An arginine near the end of a helix, flanked by another arginine and followed closely by a lysine and an isoleucine, marks this site on leukocyte cysteine proteinase inhibitor 1-like, a protein from Sauria. The binder is an antibody Fv, numbered sequentially along each chain. All structures and outcomes here come from computation, and none from experiment.

Target: MVLGGLSETKPATSEIQHIADQVKAEFERRAKITCDIFQAIVYRDQLVAGKNYFIKEILCNCVGNLCESFVERKVQISDTGYVHLMVFLALPYEEKDPVLIRYEIPKTRDDPVTPF

Starting design: VH: QVQLPESGPRLVKPSETLSLTCSVSGESISNFEYAWTWIRQHPGKGLEWIGNILFYGLTNYSPSLKTRLTISIDTSKNQFYLRLNSATAADTAVYYCARFDVDNPDSSGNLEQDTVWGQGTTVTVSS VL: DIVMTQSPLSLPVTPGEPASISCRSSQSLLESNGYTYLDWYLQKPGQSPQLLIYLASNRFSGVPDRFSGSGSGTYFTLKISRVEAEDVGVYYCMQTRSLTLTFGQGTKVEIK

In silico complex, binder last:
Amino acid sequence: MVLGGLSETKPATSEIQHIADQVKAEFERRAKITCDIFQAIVYRDQLVAGKNYFIKEILCNCVGNLCESFVERKVQISDTGYVHLMVFLALPYEEKDPVLIRYEIPKTRDDPVTPF
Amino acid sequence: QVQLPESGPRLVKPSETLSLTCSVSGESISNFEYAWTWIRQHPGKGLEWIGNILFYGLTNYSPSLKTRLTISIDTSKNQFYLRLNSATAADTAVYYCARFDVDNPDSSGNLEQDTVWGQGTTVTVSS
Amino acid sequence: DIVMTQSPLSLPVTPGEPASISCRSSQSLLESNGYTYLDWYLQKPGQSPQLLIYLASNRFSGVPDRFSGSGSGTYFTLKISRVEAEDVGVYYCMQTRSLTLTFGQGTKVEIK
């Protein structure tokens, strides 16, 4: 693996959303947050002995300040209603679940995804 | 130095609302690293976690108190609050506010935990 | 809710001798990140609780090395290698694995 070994920022896929979903409960417990919205937007990956994923999520709780407003039929995401997750996934044959390494909150819509 | 004085009425009549304020000094309450927490201790008994609030307004409540409990935060005043409706004698306790760290290691992988506690305030529910 | 059960509930001690307190959880406190979310607190007479041990085995800053924590999964132990008079008070285990935190019943340590 080359130093950096880090992909360009890519749109999140259903696979990336699945990885995010697998660490959602751990994130909620560790950050002490309950999430009404936990949607992956973009990510970067990095090949190590496994994979590191740096995933940008929309993070919103309608009772908290993470939503700017709630107008009857829709929710607006606040400027700071984002989180960046660092997730490690072991090689497939190891049959291990993804692990949430750490996270950065709050993040904004335009904050670039960078390793942290 | 961070301090968390509790304040509010020390005597509450049955059926009324128990209301307390925690005033955070020495740092901003608007910090994603912390859960702002209420804990109580009945006379001669152990500690009971009541609930917490993050500065975003997100709350977690003890299931046994959830139906009567409201925790709120005012970041402009650097304060968070406890309201417990329909007080009974069973709510007589020393009430503490506390600052708990959330779990997030730094970029070096170090995870340190800390807590800061207020001095506690005694609330008696009695006619 | 994760139920935390301490034993013993009362522990008379002689200064200079060791002491041991156990705590059991109704569910594993081990997270997928490898950490065990169990803390120990001491409440000295007339004082607010103070953190002694976090994440099962880490001494909080300023806590004497006579205090040690161990355990994983559902069973945990706090040990005091040589009890001193200043160690009297009520010891609590607490889990932080869940969104809703719970304490053990407390163990009162006192000089006999």

That arginine is target Arg30, and it faces CDR-H3. Each trial is compared with the reference, the best design so far, which is initially the starting design.

Trial 1 makes heavy-chain Y56V+D103P. Tyr56 rests on target Ile33 and Ile105, while Asp103 forms a salt bridge with target Arg30 and backbone hydrogen bonds to it and target Tyr103. The variant is predicted to lose much of its affinity, and it has no reliable pose. Valine offers less surface and proline lacks both the charge and the backbone NH, so either edit could be responsible.

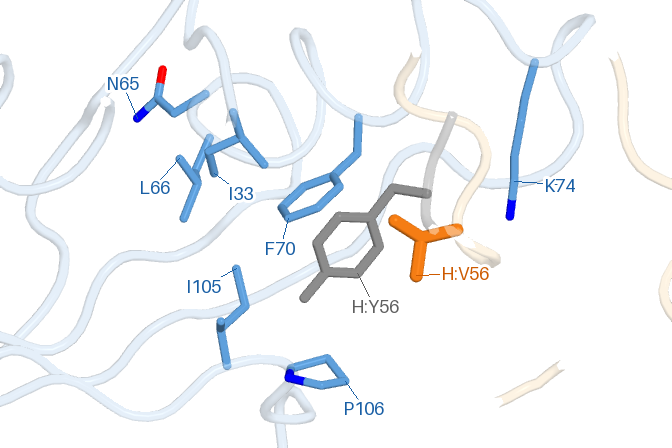
Heavy-chain Y56V, with the old side chain gray, the new one orange, and target residues including Ile33, Ile105 and Pro106 blue. Dashes in these pictures mark polar contacts in a single prediction; the description keeps to bonds found in a majority of the models.

Trial 2 makes heavy-chain F32L+F55E. Phe32 lies against target Ile105 and Pro106, whereas Phe55 has no steady partner. Predicted affinity turns out lower. The placement is uncertain, but a smaller side chain or a new charge may suit this nonpolar patch poorly.

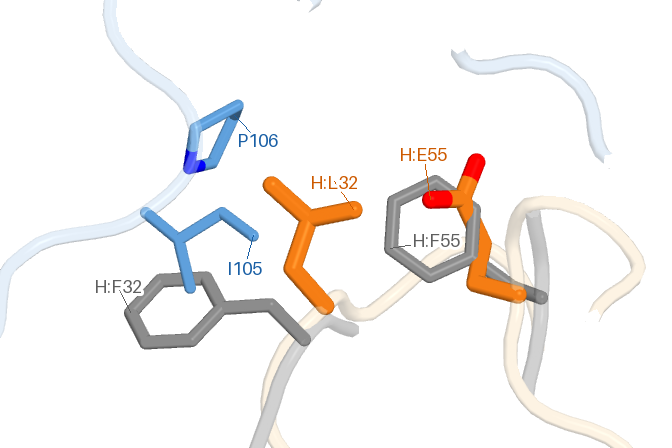
Heavy-chain F32L+F55E, overlaid on the reference pose, with target Ile105 and Pro106.

Trial 3 combines heavy-chain G57R + light-chain Y37R. The glycine makes no lasting contact, and the tyrosine grazes target Arg30. The pair likely makes the binder neither tighter nor looser. It adopts a different pose, with heavy-chain Arg57 near target Lys96 and light-chain Arg37 near target Arg102. Both meet like charges, which may explain the lack of gain, and neither is kept.

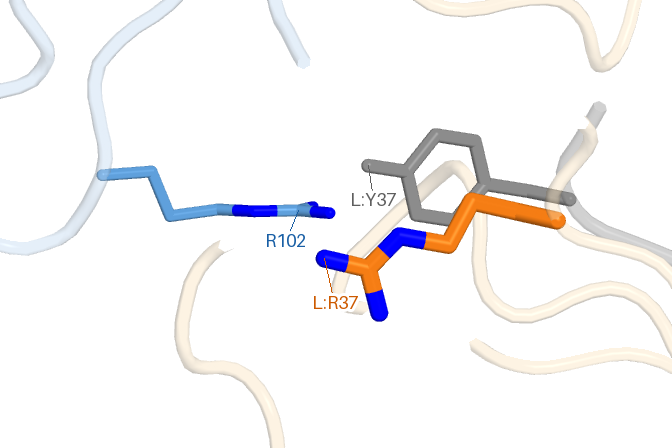
Light-chain Y37R near target Arg102, with the old binder overlaid on the new pose.

Trial 4 makes heavy-chain F55H+S107P. Phe55 has no steady contact, and Ser107 only brushes target Arg102 and Phe116. With these edits in place, modelled binding is stronger than for the reference.

Heavy-chain His55 and Pro107 lightly touch target Pro106 and Arg102, respectively. Elsewhere, heavy-chain Thr59 gains a backbone hydrogen bond with target Thr34 and heavy-chain Glu33 meets target Ile105, while heavy-chain Pro105 and light-chain Arg97 lose packing. The benefit may therefore be indirect, through how the loops settle. This variant becomes the reference.

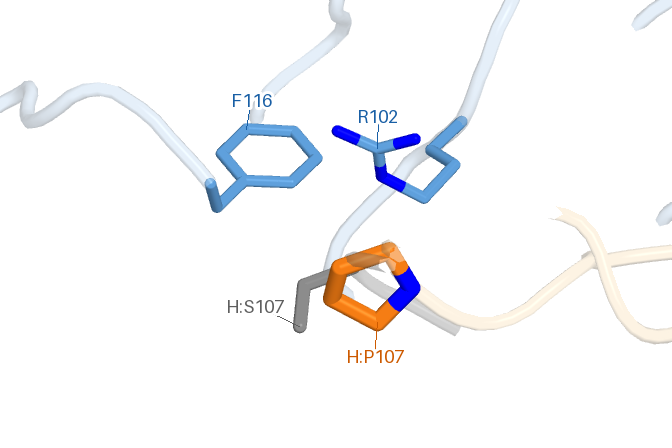
Heavy-chain S107P with target Arg102 and Phe116.

Trial 5 makes heavy-chain E33S+P105K. Glu33 leans on target Ile105, and Pro105 skims target Arg30, Ile101 and Arg102. Under these edits, computed binding is far worse, and no dependable pose emerges. A lysine among target arginines may be repelled, although lost packing or loop stiffness could also matter.

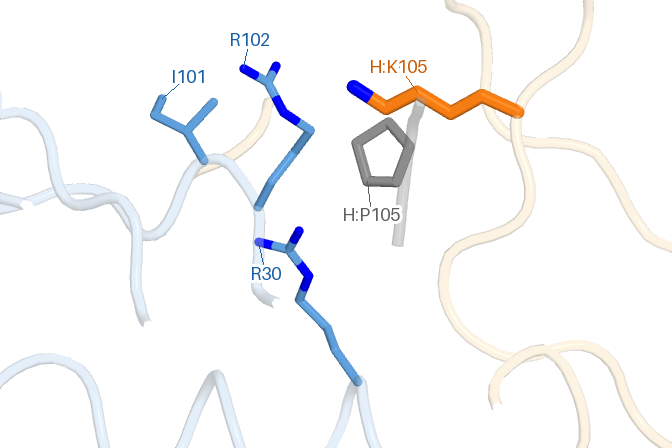
Heavy-chain P105K, overlaid on the reference pose, with target Arg30, Ile101 and Arg102.

Trial 6 makes heavy-chain N104F. Asn104 sits against target Tyr103 and hydrogen-bonds to its backbone. The variant is predicted to lose a great deal of affinity and cannot be placed with confidence. Phenylalanine cannot supply that bond and may be too bulky.

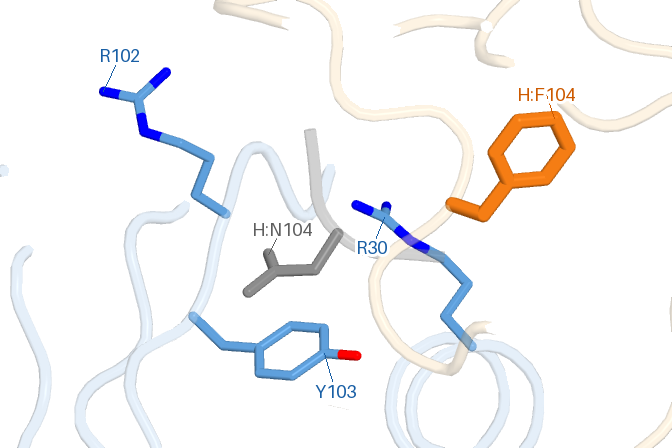
Heavy-chain N104F, overlaid on the reference pose, with target Arg30, Arg102 and Tyr103.

Trial 7 makes heavy-chain N104L, replacing the same partner of target Tyr103 with a residue nearer its size. Predicted affinity turns out far lower, again without a settled pose. This suggests that losing the polar amide matters more than adding bulk, at least when nothing else changes.

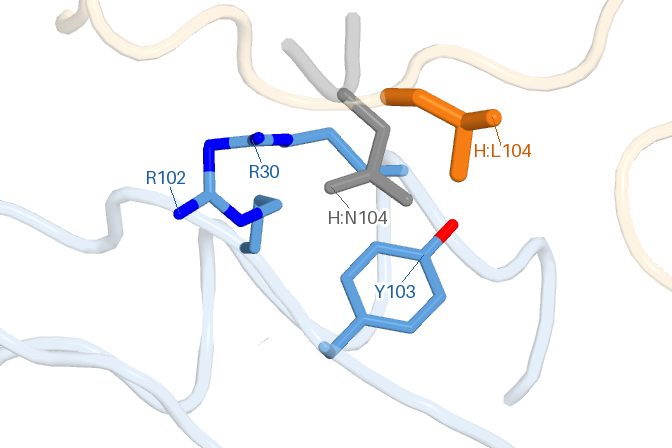
Heavy-chain N104L with target Arg30, Arg102 and Tyr103.

Trial 8 makes light-chain L99G. Leu99, in CDR-L3, nestles against target Glu28, Arg29 and Lys32. The edit likely makes a much looser binder, and its contacts are unresolved. Charged side chains have hydrocarbon stems that leucine can cover; glycine presumably gives up that cover and loosens the loop.

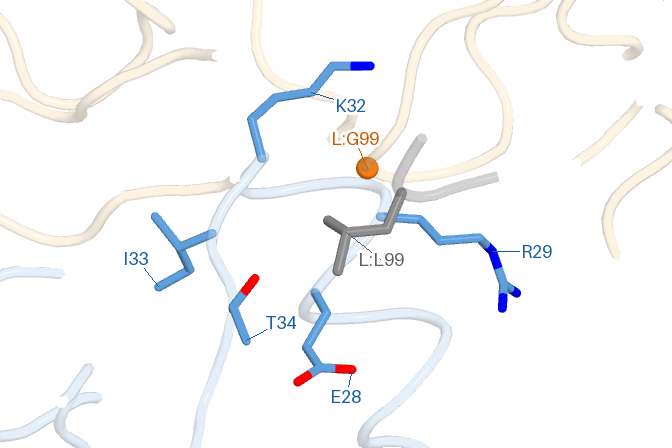
Light-chain L99G, overlaid on the reference pose, with target Glu28, Arg29 and Lys32.

Trial 9 combines heavy-chain N104L + light-chain S32K. The asparagine bonds to target Tyr103, and the serine just reaches target Glu26. With both in place, predicted binding is about the same as for the reference.

In a shifted pose, heavy-chain Leu104 has no steady contact, light-chain Lys32 lies against target Glu26, and heavy-chain Asp103 gains a hydrogen bond to target Tyr103. Since N104L alone is so costly, S32K appears to compensate, perhaps through charge attraction and the shift. Neither edit is kept.

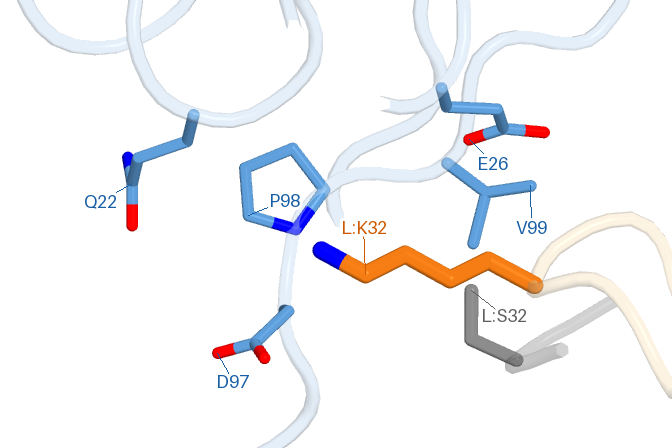
Light-chain S32K with target residues including Gln22 and Glu26.

Trial 10 combines heavy-chain N60V + light-chain E31L. The asparagine touches target Ile33 and hydrogen-bonds to target Thr34; the glutamate lies against target Glu26 and forms a salt bridge with target Arg29. Under these edits, modelled binding is far worse, with no trustworthy pose. Both replace polar partners with hydrocarbon, a plausible cause that cannot be assigned to either alone.

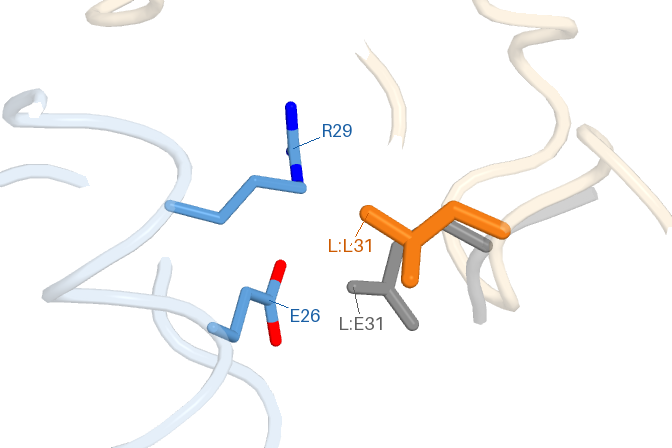
Light-chain E31L with target Glu26 and Arg29.

Trial 11 makes heavy-chain L58P+N104T. Leu58 fits against target Ile33, Leu59, Cys60, Asn61 and Asn65, and Asn104 bonds to target Tyr103. The variant is predicted to lose affinity heavily. The pose shifts, the proline retains only target Ile33, and the threonine finds no steady partner. Lost packing and a lost hydrogen bond may both contribute.

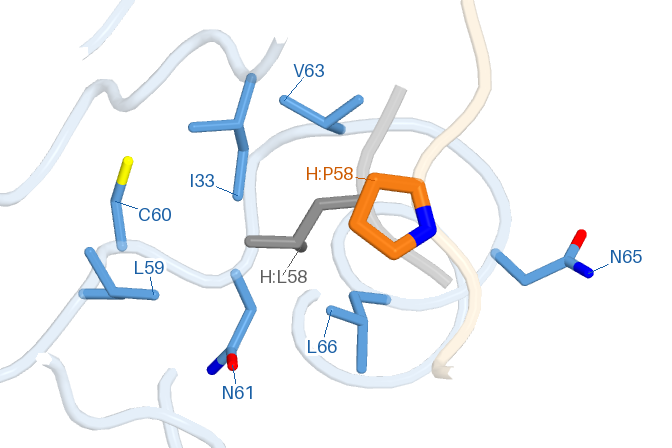
Heavy-chain L58P with target residues including Ile33, Leu59, Cys60 and Asn61.

Trial 12 makes heavy-chain L54G+L58D. Leu54 covers target Lys32 and Ile33, adjoining the patch under Leu58. Computed affinity turns out far lower, and the binder's position is unclear. Removing one leucine and charging the other probably dismantles the nonpolar cover over target Ile33.

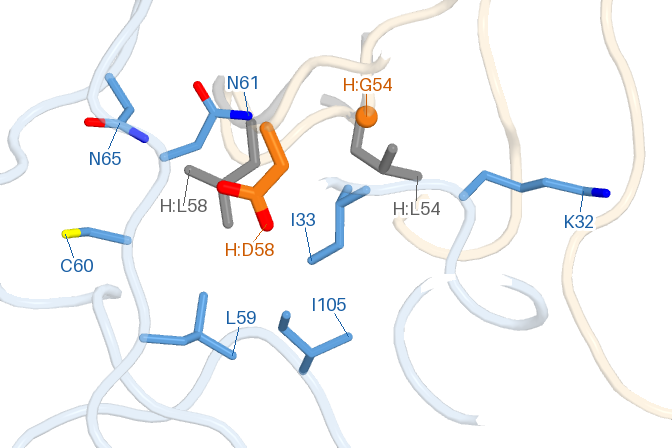
Heavy-chain L54G+L58D, overlaid on the reference pose, with target Lys32, Ile33 and Leu59.

Trial 13 makes light-chain E31L+L99P. Glu31 pairs with target Arg29, and Leu99 contacts target Glu28, Arg29 and Lys32. The edits likely make a looser binder than the reference.

The new leucine only grazes target Glu26 and Arg29, while the proline meets target Glu28, Lys32 and Thr34. As the pose shifts, light-chain Tyr37 gains a hydrogen bond to target Arg29, but heavy-chain backbone bonds to target Thr34 and Arg30 are lost. Together with the missing salt bridge, these losses may outweigh the gain.

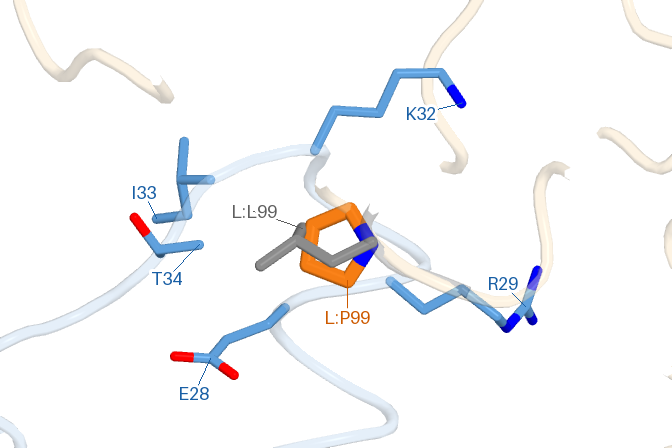
Light-chain L99P with target Glu28, Arg29, Lys32 and Thr34.

Trial 14 makes light-chain N33R. Asn33, in CDR-L1, has only glancing contact with target Arg30. Under this edit, predicted binding is better. The new arginine lies against target Arg30, while target Arg29 gains a salt bridge with heavy-chain Asp103 and packing from light-chain Tyr37. These contacts apparently outweigh the like charges now close together and some packing lost elsewhere. The edit joins the reference.

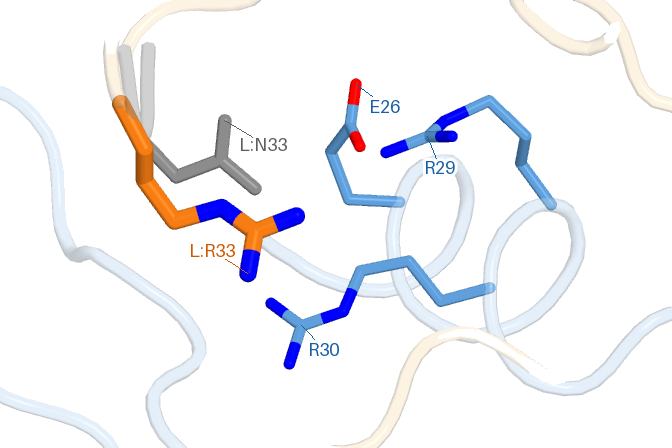
Light-chain N33R with target Glu26, Arg29 and Arg30.

Trial 15 combines heavy-chain T59N + light-chain T96E. Heavy-chain Thr59 hydrogen-bonds to target Thr34 and Asn61, and the backbone of light-chain Thr96 to target Arg29. With both edits in place, binding is predicted to be stronger than for the reference.

The asparagine keeps those partners and adds a bond to target Thr34, although heavy-chain Asn60 loses its own. The glutamate keeps the backbone bond and forms a salt bridge with target Lys32, and light-chain Arg33 now pairs with target Glu26. Better polar matching is the likely reason, with neither edit isolated. Both are kept.

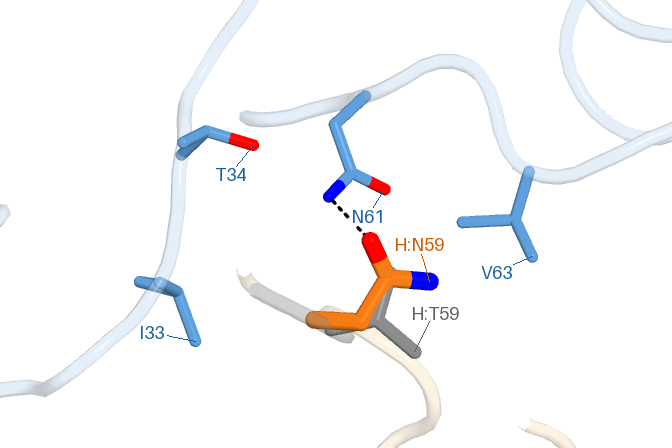
Heavy-chain T59N with target Ile33, Thr34, Asn61 and Val63.

The best design overall carries heavy-chain F55H+T59N+S107P and light-chain N33R+T96E, and is predicted to bind far better than the start, with a confidently modelled interface.

Final design: VH: QVQLPESGPRLVKPSETLSLTCSVSGESISNFEYAWTWIRQHPGKGLEWIGNILHYGLNNYSPSLKTRLTISIDTSKNQFYLRLNSATAADTAVYYCARFDVDNPDPSGNLEQDTVWGQGTTVTVSS VL: DIVMTQSPLSLPVTPGEPASISCRSSQSLLESRGYTYLDWYLQKPGQSPQLLIYLASNRFSGVPDRFSGSGSGTYFTLKISRVEAEDVGVYYCMQERSLTLTFGQGTKVEIK

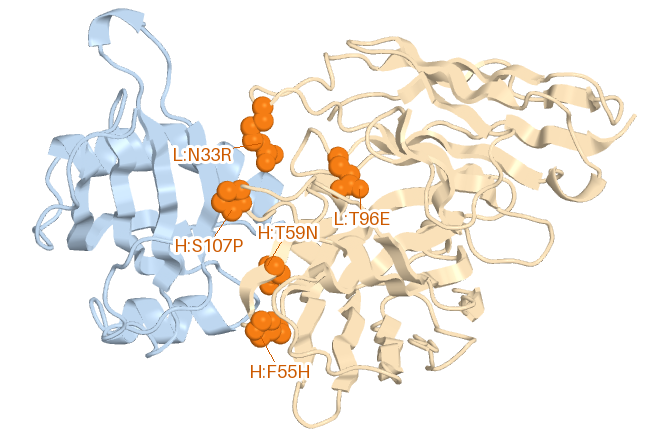
The final complex, with the target pale blue, the binder pale orange, and side chains that differ from the start as orange spheres.

The predictions favor a binder that covers target Ile33 and its surroundings with large hydrophobic side chains, here heavy-chain Leu54, Tyr56 and Leu58, and that places light-chain Leu99 against target Glu28 and Lys32. They favor acids facing the basic stretch: heavy-chain Asp103 for target Arg29 and Arg30, and light-chain Glu96 for target Lys32. Small amides suit the hydrogen-bonding positions, with heavy-chain Asn104 at target Tyr103 and heavy-chain Asn59 at target Thr34 and Asn61. A long basic side chain in CDR-L1 suits the region by target Glu26.

Single edits support heavy-chain Asn104 and light-chain Leu99 and Arg33 most directly; the rest, including heavy-chain His55 and Pro107, depends on paired edits and modelled contacts. The predictions disfavor replacing the interface leucines with glycine, proline or aspartate, and trading hydrogen bonds or salt bridges for hydrocarbon without a compensating contact elsewhere.